Mutating a nanobody against an EthD domain-containing protein

The target, an EthD domain-containing protein from Actinomycetes (possibly one domain of it): MARTIMMVFTNPRSAEQEAEYNAWYNQVHLKELLDVPGVVAATRYRVAEGAGTTEPSHRYVALYEVEGEPAAVFGALATRTADMSMSPALDTEGAQVVFWEAIDGGSLSR

The starting nanobody: QVQLQESGGGLVQAGGSLRLSCAASGNFSIGSLMGWYRQAPGKEREFVAAIQRTGNTMYADSVKGRFTISRDNAKNTVYLQMNSLKPEDTAVYYCASILRGYWGQGTQVTVSS

Co-folded model of the target and the binder:
């Protein structure tokens, strides 16, 4: 995992558009994001059903591994958005973006 | 359908200040991710600042500490307070709804030495 990740929290615009939203995200949008300078990997997650988790503000998150300064990567992303194939099934008004930095010593595995 | 309209540009001397406004029309809220960009003659459009609905902000290094982006959701408006202006800040400034791909027509800022 890169030292910096960008998490983009989103929802489909409606339940009726959820399948369209996921298909567009997986088949089109992730590839467009990987073409942005500094974005090196992308993985999507959704709220796990039946896990008893607290209901979050968003049901989906895209996790991007990022290299370079967050402001520069975000600027490149923001500039490229005008040329991206944005789906009407995406709820753009509720979207949130957060950058996270790795903590030294904060990683273990088995 | 949604139109973004910038205002507040003009001529200002170096060291001065300007406040830009960007209002959305058409009974729609401004987007969750709003930004300001600028384009100087002969240069590519560059990112200046962004603000999320939550109030979280991000700035290009060239303006950090001098410019402040803010939003007033009740007025459907985003602002850019520009302080300590330099001649290199001269550009057309654009407001954008980043995720929706909507852009304003731009407002000229000219900083004289």
């Amino acid at each position: 995992m890169a030292r910096t990740i960008m998490m983009v929290f989103t929802n489909p615009r409606s339940a009726e558009q959820e399948a369209e939203y996921n298909a567009w995200y997986n088949q089109v949008h992730l590839k467009e994001l990987l073409d942005v300078p500094g974005v090196v990997a992308a993985t999507r997650y959704r709220v796990a059903e039946g896990a008893g988790t607290t209901e979050p503000s968003h049901r989906y998150v895209a996790l991007y591994e990022v290299e370079g300064e967050p402001a520069a990567v975000f600027g490149a992303l923001a500039t490229r958005t005008a040329d991206m194939s944005m789906s009407p099934a995406l709820d753009t008004e509720g979207a949130q973006v957060v950058f996270w930095e790795a903590i030294d010593g904060g990683s273990l595995s088995r | 359908q949604v139109q973004l309209q910038e205002s507040g540009g003009g001529l200002v001397q170096a060291g001065g200040s300007l406040r830009l406004s960007c209002a959305a029309s058409g009974n729609f809220s401004i987007g969750s991710l709003m930004g300001w960009y600028r384009q100087a003659p002969g240069k590519e459009r560059e990112f200046v600042a962004a603000i999320q609905r939550t109030g979280n902000t991000m700035y290009a290094d060239s303006v950090k500490g001098r410019f402040t982006i803010s939003r007033d959701n009740a007025k459907n408006t985003v602002y850019l307070q520009m302080n300590s202006l330099k001649p290199e800040d001269t550009a057309v400034y654009y407001c954008a709804s980043i995720l929706r791909g909507y852009w304003g027509q731009g407002t000229q800022v000219t900083v004289s030495s």

The site combines a helical stretch of the target, from Ala71 to Asp83, a loop leading to Thr92 and Glu93, and a strand bearing Val97 and Phe99. The nanobody meets it with its CDR loops and with framework residues Tyr37, Phe47 and Trp103. Numbering is sequential along each chain and follows no antibody scheme.

All structures and changes in binding here are computed, and none is confirmed by measurement. Each mutant is compared with the parent sequence, the best design up to that point.

1. The nanobody receives tyrosine in place of Ser32 and threonine in place of Ile98. Ser32, in CDR1, hydrogen-bonds to the backbone of target Thr92 and Ala95, while Ile98, in CDR3, rests on target Ala78 and Thr81. Given these mutations, binding is expected to fall far short of the parent's. No reliable binding arrangement emerges. Tyrosine may be too large for serine's space, but either change could be responsible.

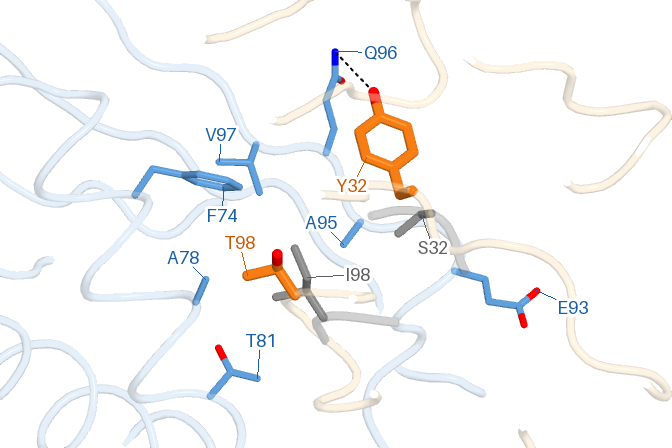
Tyr32 and Thr98 near target Ala78, Thr81, Glu93 and Ala95, with old side chains gray, new ones orange and target residues blue. Throughout, dashed lines are the polar contacts of just the one model drawn; the description keeps to bonds found in a majority of the models.

2. This mutant has glutamine in place of Gly101, a CDR3 residue with no lasting target contact. If this change is made, the nanobody is predicted to bind far better. Gln101 hydrogen-bonds to the backbone of target Thr81, Ala82 and Met84 and lies against Met86. Its amide apparently reaches backbone groups that glycine leaves unused. The mutant becomes the parent sequence.

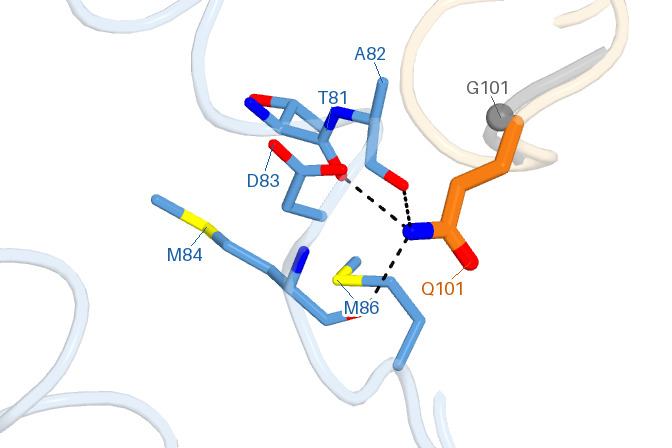
Glutamine at 101 beside target Thr81, Ala82, Met84 and Met86.

3. Phenylalanine goes in place of Leu33, serine in place of Thr54, tyrosine in place of Ile98 and alanine in place of Leu99. The old residues touch target Phe74, Gln96, Thr81 and Thr92, respectively. When you put these into the nanobody, predicted affinity falls sharply. No dependable complex is found. The new rings may crowd the interface while alanine leaves a gap, though the effects cannot be separated.

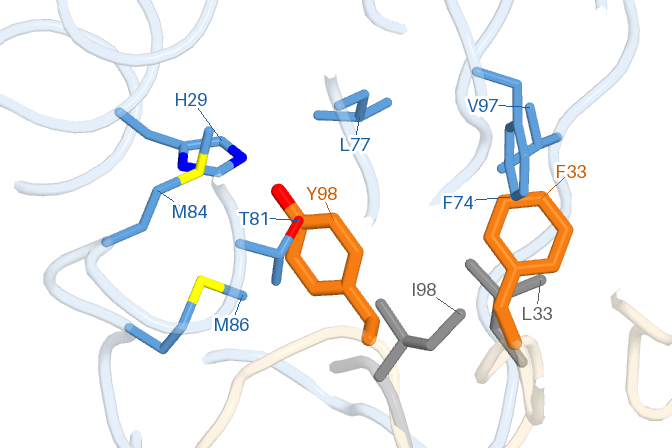
Tyr98 and Phe33, laid onto the parent's pose, near target Phe74, Thr81 and Val97.

4. Next come proline in place of Ser32, lysine in place of Arg53, tyrosine in place of Thr54 and methionine in place of Leu99. Ser32 bonds to the target's Thr92 backbone, Arg53 forms a salt bridge with its Glu93, and Thr54 and Leu99 meet its Gln96 and Thr92. Here the prediction is much weaker binding. Met99 still touches Thr92, but Lys53 and Tyr54 only graze their partners. Pro32 loses the hydrogen bond, plausibly because proline has neither a hydroxyl nor a backbone NH to donate one.

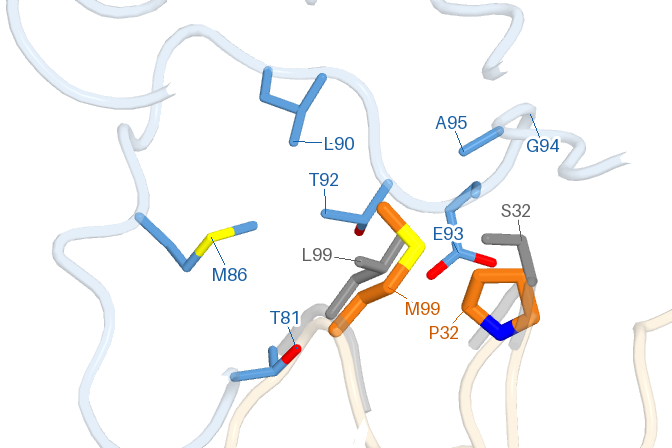
Pro32 and Met99 near target Thr92, Glu93 and Ala95.

5. The nanobody takes glutamine in place of Tyr59, which only brushes target Ala71, and glutamate in place of Leu99, which rests on target Thr92. Given this pair, the mutant is expected to bind less well than the parent. The contacts hardly change and so do not explain the loss. One possibility is the cost of shielding a charge from water where leucine used to sit.

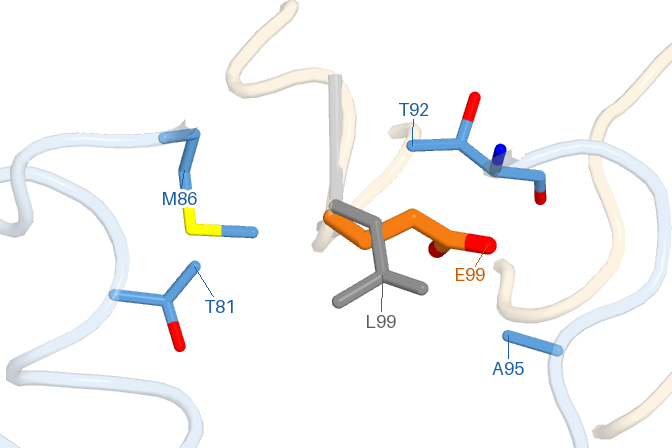
Glutamate at 99 among target Thr81, Met86, Thr92 and Ala95.

6. This mutant carries alanine in place of Ile30, aspartate in place of Ser32, valine in place of Arg53 and glycine in place of Met58. Ile30 grazes target Glu93, Ser32 and Arg53 hold the loop around it, and Met58 covers target Ala71, Phe74 and Phe99. If these changes are made, modelled binding is far worse. The nanobody shifts, positions 30, 32 and 53 lose touch, and Gly58 barely reaches the target. Stripping a hydrophobic contact and making the surface opposite Glu93 more negative probably both hurt.

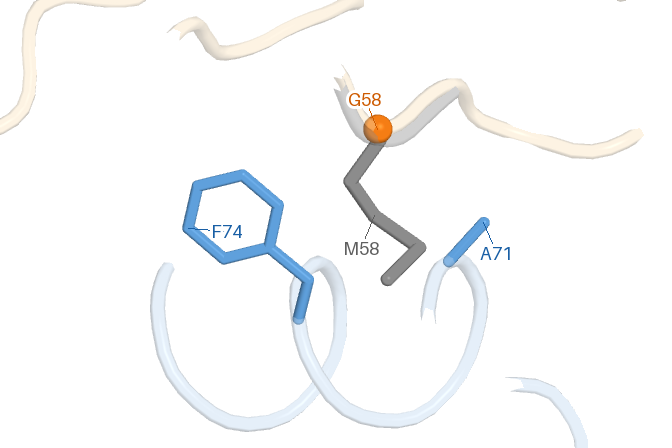
Glycine at 58 near target Ala71 and Phe74, with the parent laid onto the new pose.

7. The sole mutation is isoleucine in place of Gln52, a CDR2 residue that lies against target Val97 and hydrogen-bonds to its backbone. When you put isoleucine here, predicted affinity drops steeply. Ile52 scarcely reaches Val97 and has no polar group to keep the bond. Although valine is hydrophobic, its backbone seems to be what matters to this position.

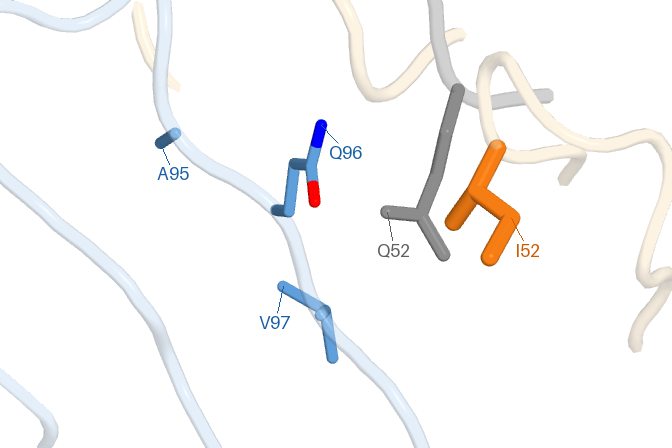
Isoleucine at 52 beside target Ala95, Gln96 and Val97.

8. Methionine goes in place of Leu33, which touches target Phe74, and glycine in place of Leu99, which touches target Thr92. The computed result is much poorer binding. Met33 keeps Phe74 and adds target Val97, but Gly99 makes only glancing contacts, and the nanobody's Gln101 slips off target Met86. Removing the leucine side chain at 99 may leave a hollow and loosen CDR3.

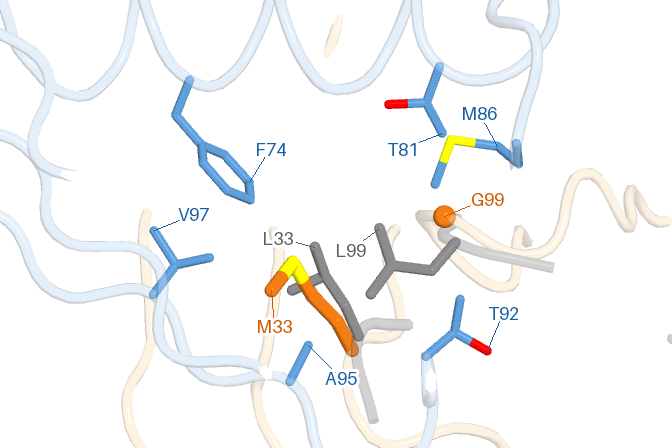
Gly99 and Met33 near target Phe74, Met86, Thr92 and Val97.

9. The mutations are arginine in place of Ile30, histidine in place of Ser32, asparagine in place of Thr54 and tryptophan in place of Gln101. Ile30 and Ser32 face the target's Glu93 loop, Thr54 meets its Gln96, and Gln101 bonds to its backbone around Thr81. Given this set, the mutant is expected to trail the parent by a wide margin. It docks differently, with His32 on target Phe74 and Trp101 against target His29, Thr81, Met84 and Met86. The added packing seemingly cannot replace the lost backbone hydrogen bonds.

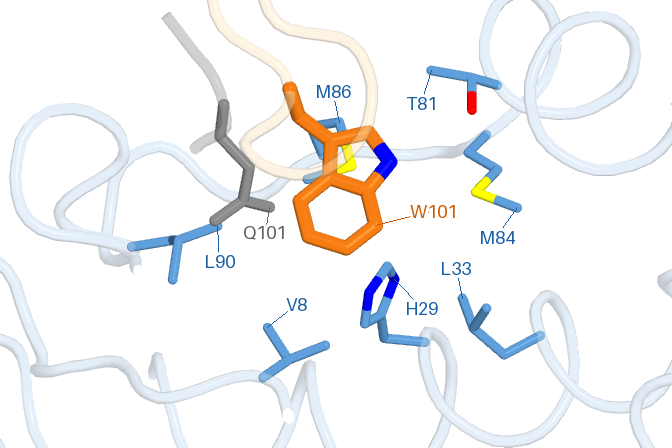
Tryptophan at 101 near target His29, Thr81, Met84 and Met86, with the parent laid onto the new pose.

10. Now alanine goes in place of Ser32, lysine in place of Arg53, phenylalanine in place of Met58 and glutamate in place of Arg100. Ser32 bonds to the target's Thr92 backbone, both arginines pair with its Glu93, and Met58 covers its Ala71, Phe74 and Phe99. If these changes are made, the nanobody is predicted to bind better. Phe58 meets both target phenylalanines, Glu100 hydrogen-bonds to Thr92, and Ala32 sits against Glu93, which Lys53 barely reaches. Aromatic packing and the new bond may outweigh the lost salt bridges, though no mutation can be credited alone. All four pass into the parent sequence.

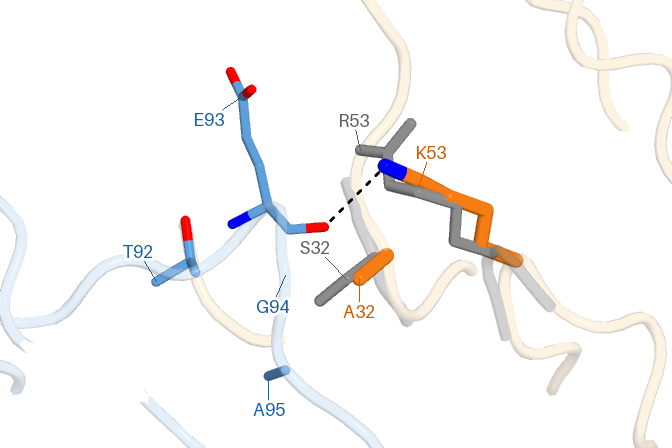
Ala32 and Lys53 beside target Thr92, Glu93, Gly94 and Ala95.

11. This mutant has threonine in place of Ser29, which makes no steady target contact in the current parent. When you put it in, predicted affinity holds about level. Thr29 does not engage the target either, so its extra methyl group probably has little to act on. The parent keeps serine.

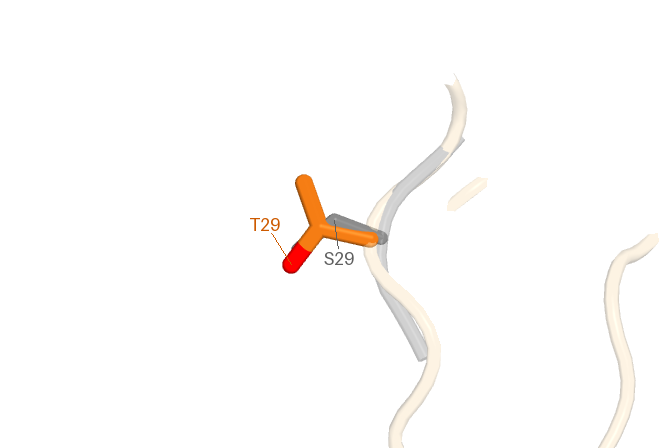
Threonine at 29, with no target residue close enough to draw.

12. The one change is isoleucine in place of Leu99, which rests on target Thr92. The modelled outcome is far weaker binding. Ile99 touches target Val97 instead, while the nanobody's Ile98 loses target Thr81, and its Tyr37 and Phe47 lose target Ala78. Isoleucine matches leucine in size but branches nearer the backbone, which suggests that shape at 99 helps seat the nanobody against the helix.

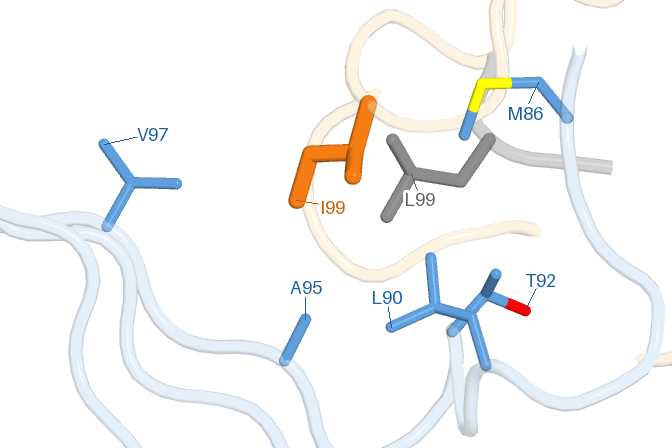
Isoleucine at 99 among target Met86, Thr92, Ala95 and Val97.

13. Proline goes in place of Ala50, which touches target Phe74, and tyrosine in place of Glu100, which hydrogen-bonds to target Thr92. Given both, the mutant is expected to fall well below the parent. Pro50 keeps its contact, and Tyr100 bonds to target His29 and reaches Val8, Met86 and Leu90. However, the nanobody shifts and its framework loses target Ala78. The ring may gain its contacts at the expense of the wider fit, or proline may distort its own strand.

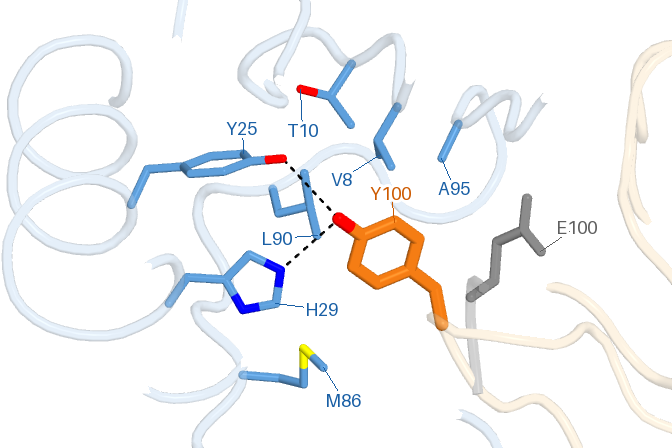
Tyrosine at 100 near target Val8, His29, Met86 and Leu90, with the parent laid onto the new pose.

14. The nanobody receives alanine in place of Met34, which has no steady target contact, and asparagine in place of Glu100, which bonds to target Thr92. If this pair is introduced, predicted binding improves. Asn100 keeps that bond, the nanobody's Ser29 bonds to target Glu93, and its Ala32 makes a backbone-to-backbone hydrogen bond with Thr92. Removing a negative charge near Glu93 may let the loops settle closer, and Ala34 could help indirectly despite making no contact. Both mutations are carried forward.

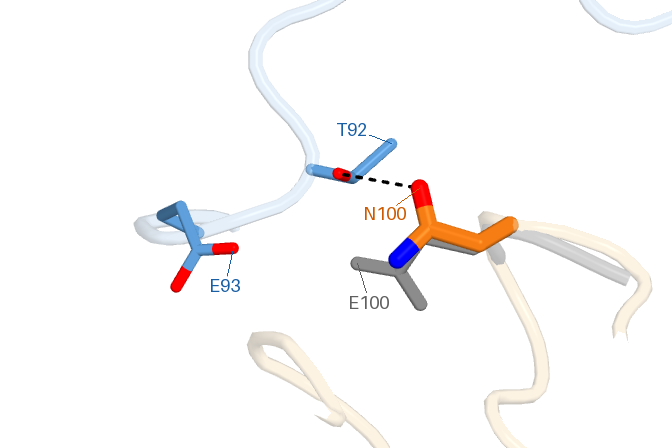
Asparagine at 100 beside target Thr92 and Glu93.

15. This mutant has tyrosine in place of Ser29, now hydrogen-bonded to target Glu93, and isoleucine in place of Phe58, which lies on target Phe74 and Phe99. When you put these in, computed affinity falls. Tyr29 touches Glu93 without bonding to it, and Ile58 reaches both phenylalanines and target Ala71. The lost bond, the lost aromatic ring or both could account for the decline.

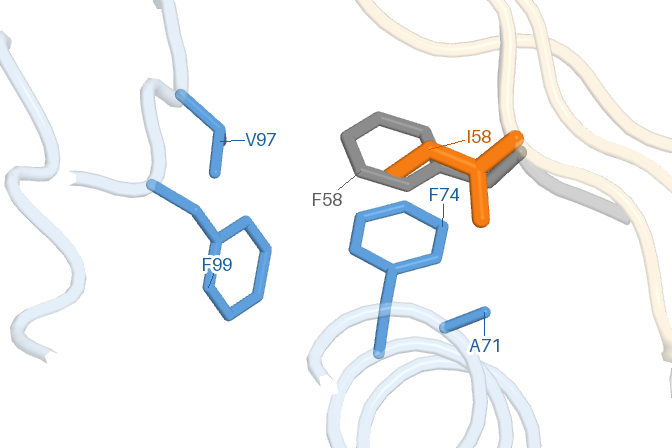
Isoleucine at 58 near target Ala71, Phe74, Val97 and Phe99.

16. Arginine goes in place of Tyr59, which only brushes target Ala71. The prediction is about the same binding as the parent. Arg59 is just as marginal a contact, so this side chain probably lies outside the working interface. Tyrosine stays.

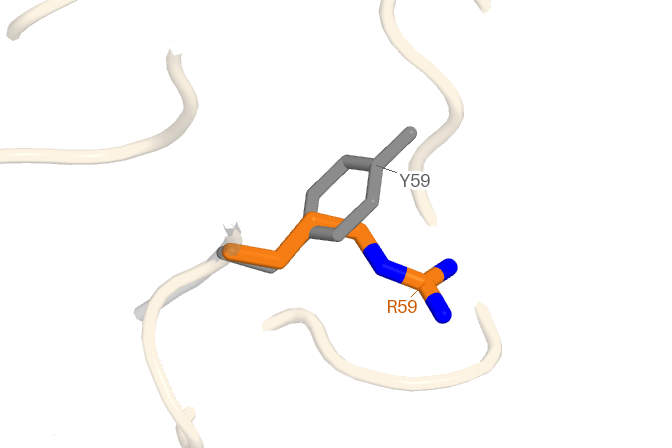
Arginine at 59, with no target residue close enough to draw.

The best design is mutant 14, predicted to bind far better than the starting nanobody through a confidently modelled interface. It differs from the start by Ala32, Ala34, Lys53, Phe58, Asn100 and Gln101.

Its sequence: QVQLQESGGGLVQAGGSLRLSCAASGNFSIGALAGWYRQAPGKEREFVAAIQKTGNTFYADSVKGRFTISRDNAKNTVYLQMNSLKPEDTAVYYCASILNQYWGQGTQVTVSS

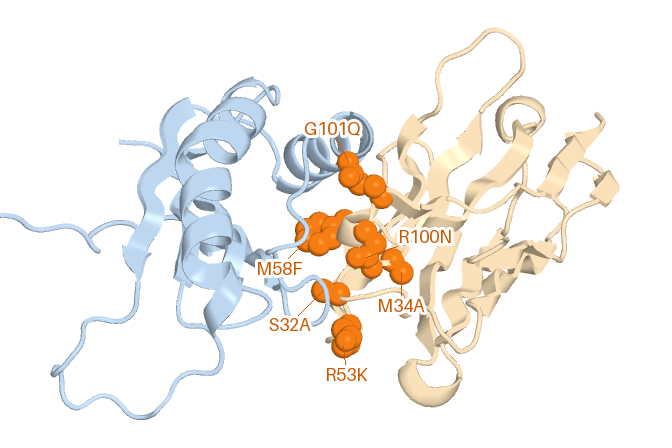
The final complex, with the target pale blue, the nanobody pale orange and side chains that differ from the start as orange spheres.

The predictions favor a binder that hydrogen-bonds to this target's backbone while fitting its hydrophobic patches closely. Single mutations give the clearest evidence: glutamine at nanobody position 101 for the backbone around target Thr81 and Met84, glutamine at 52 for the backbone of target Val97, and leucine at 99 against target Thr92.

Combined mutations point, less firmly, to a small residue at nanobody position 32, a neutral polar one at 100 for target Thr92, and an aromatic ring at 58 for target Phe74 and Phe99. In the final model, the nanobody's Ser29 and Lys53 both engage target Glu93, while Tyr37, Phe47, Ala50, Ile98 and Trp103 hold the target's helical stretch.

The predictions disfavor isoleucine at nanobody position 52 or 99, and every tested mutant that replaces Leu99 fares worse. Bulky rings at 32, 98, 100 or 101, proline or aspartate at 32, and glycine at 58 appear only in mutants with much weaker predicted binding, although always alongside other changes. Position 59 looks tolerant but shows no gain.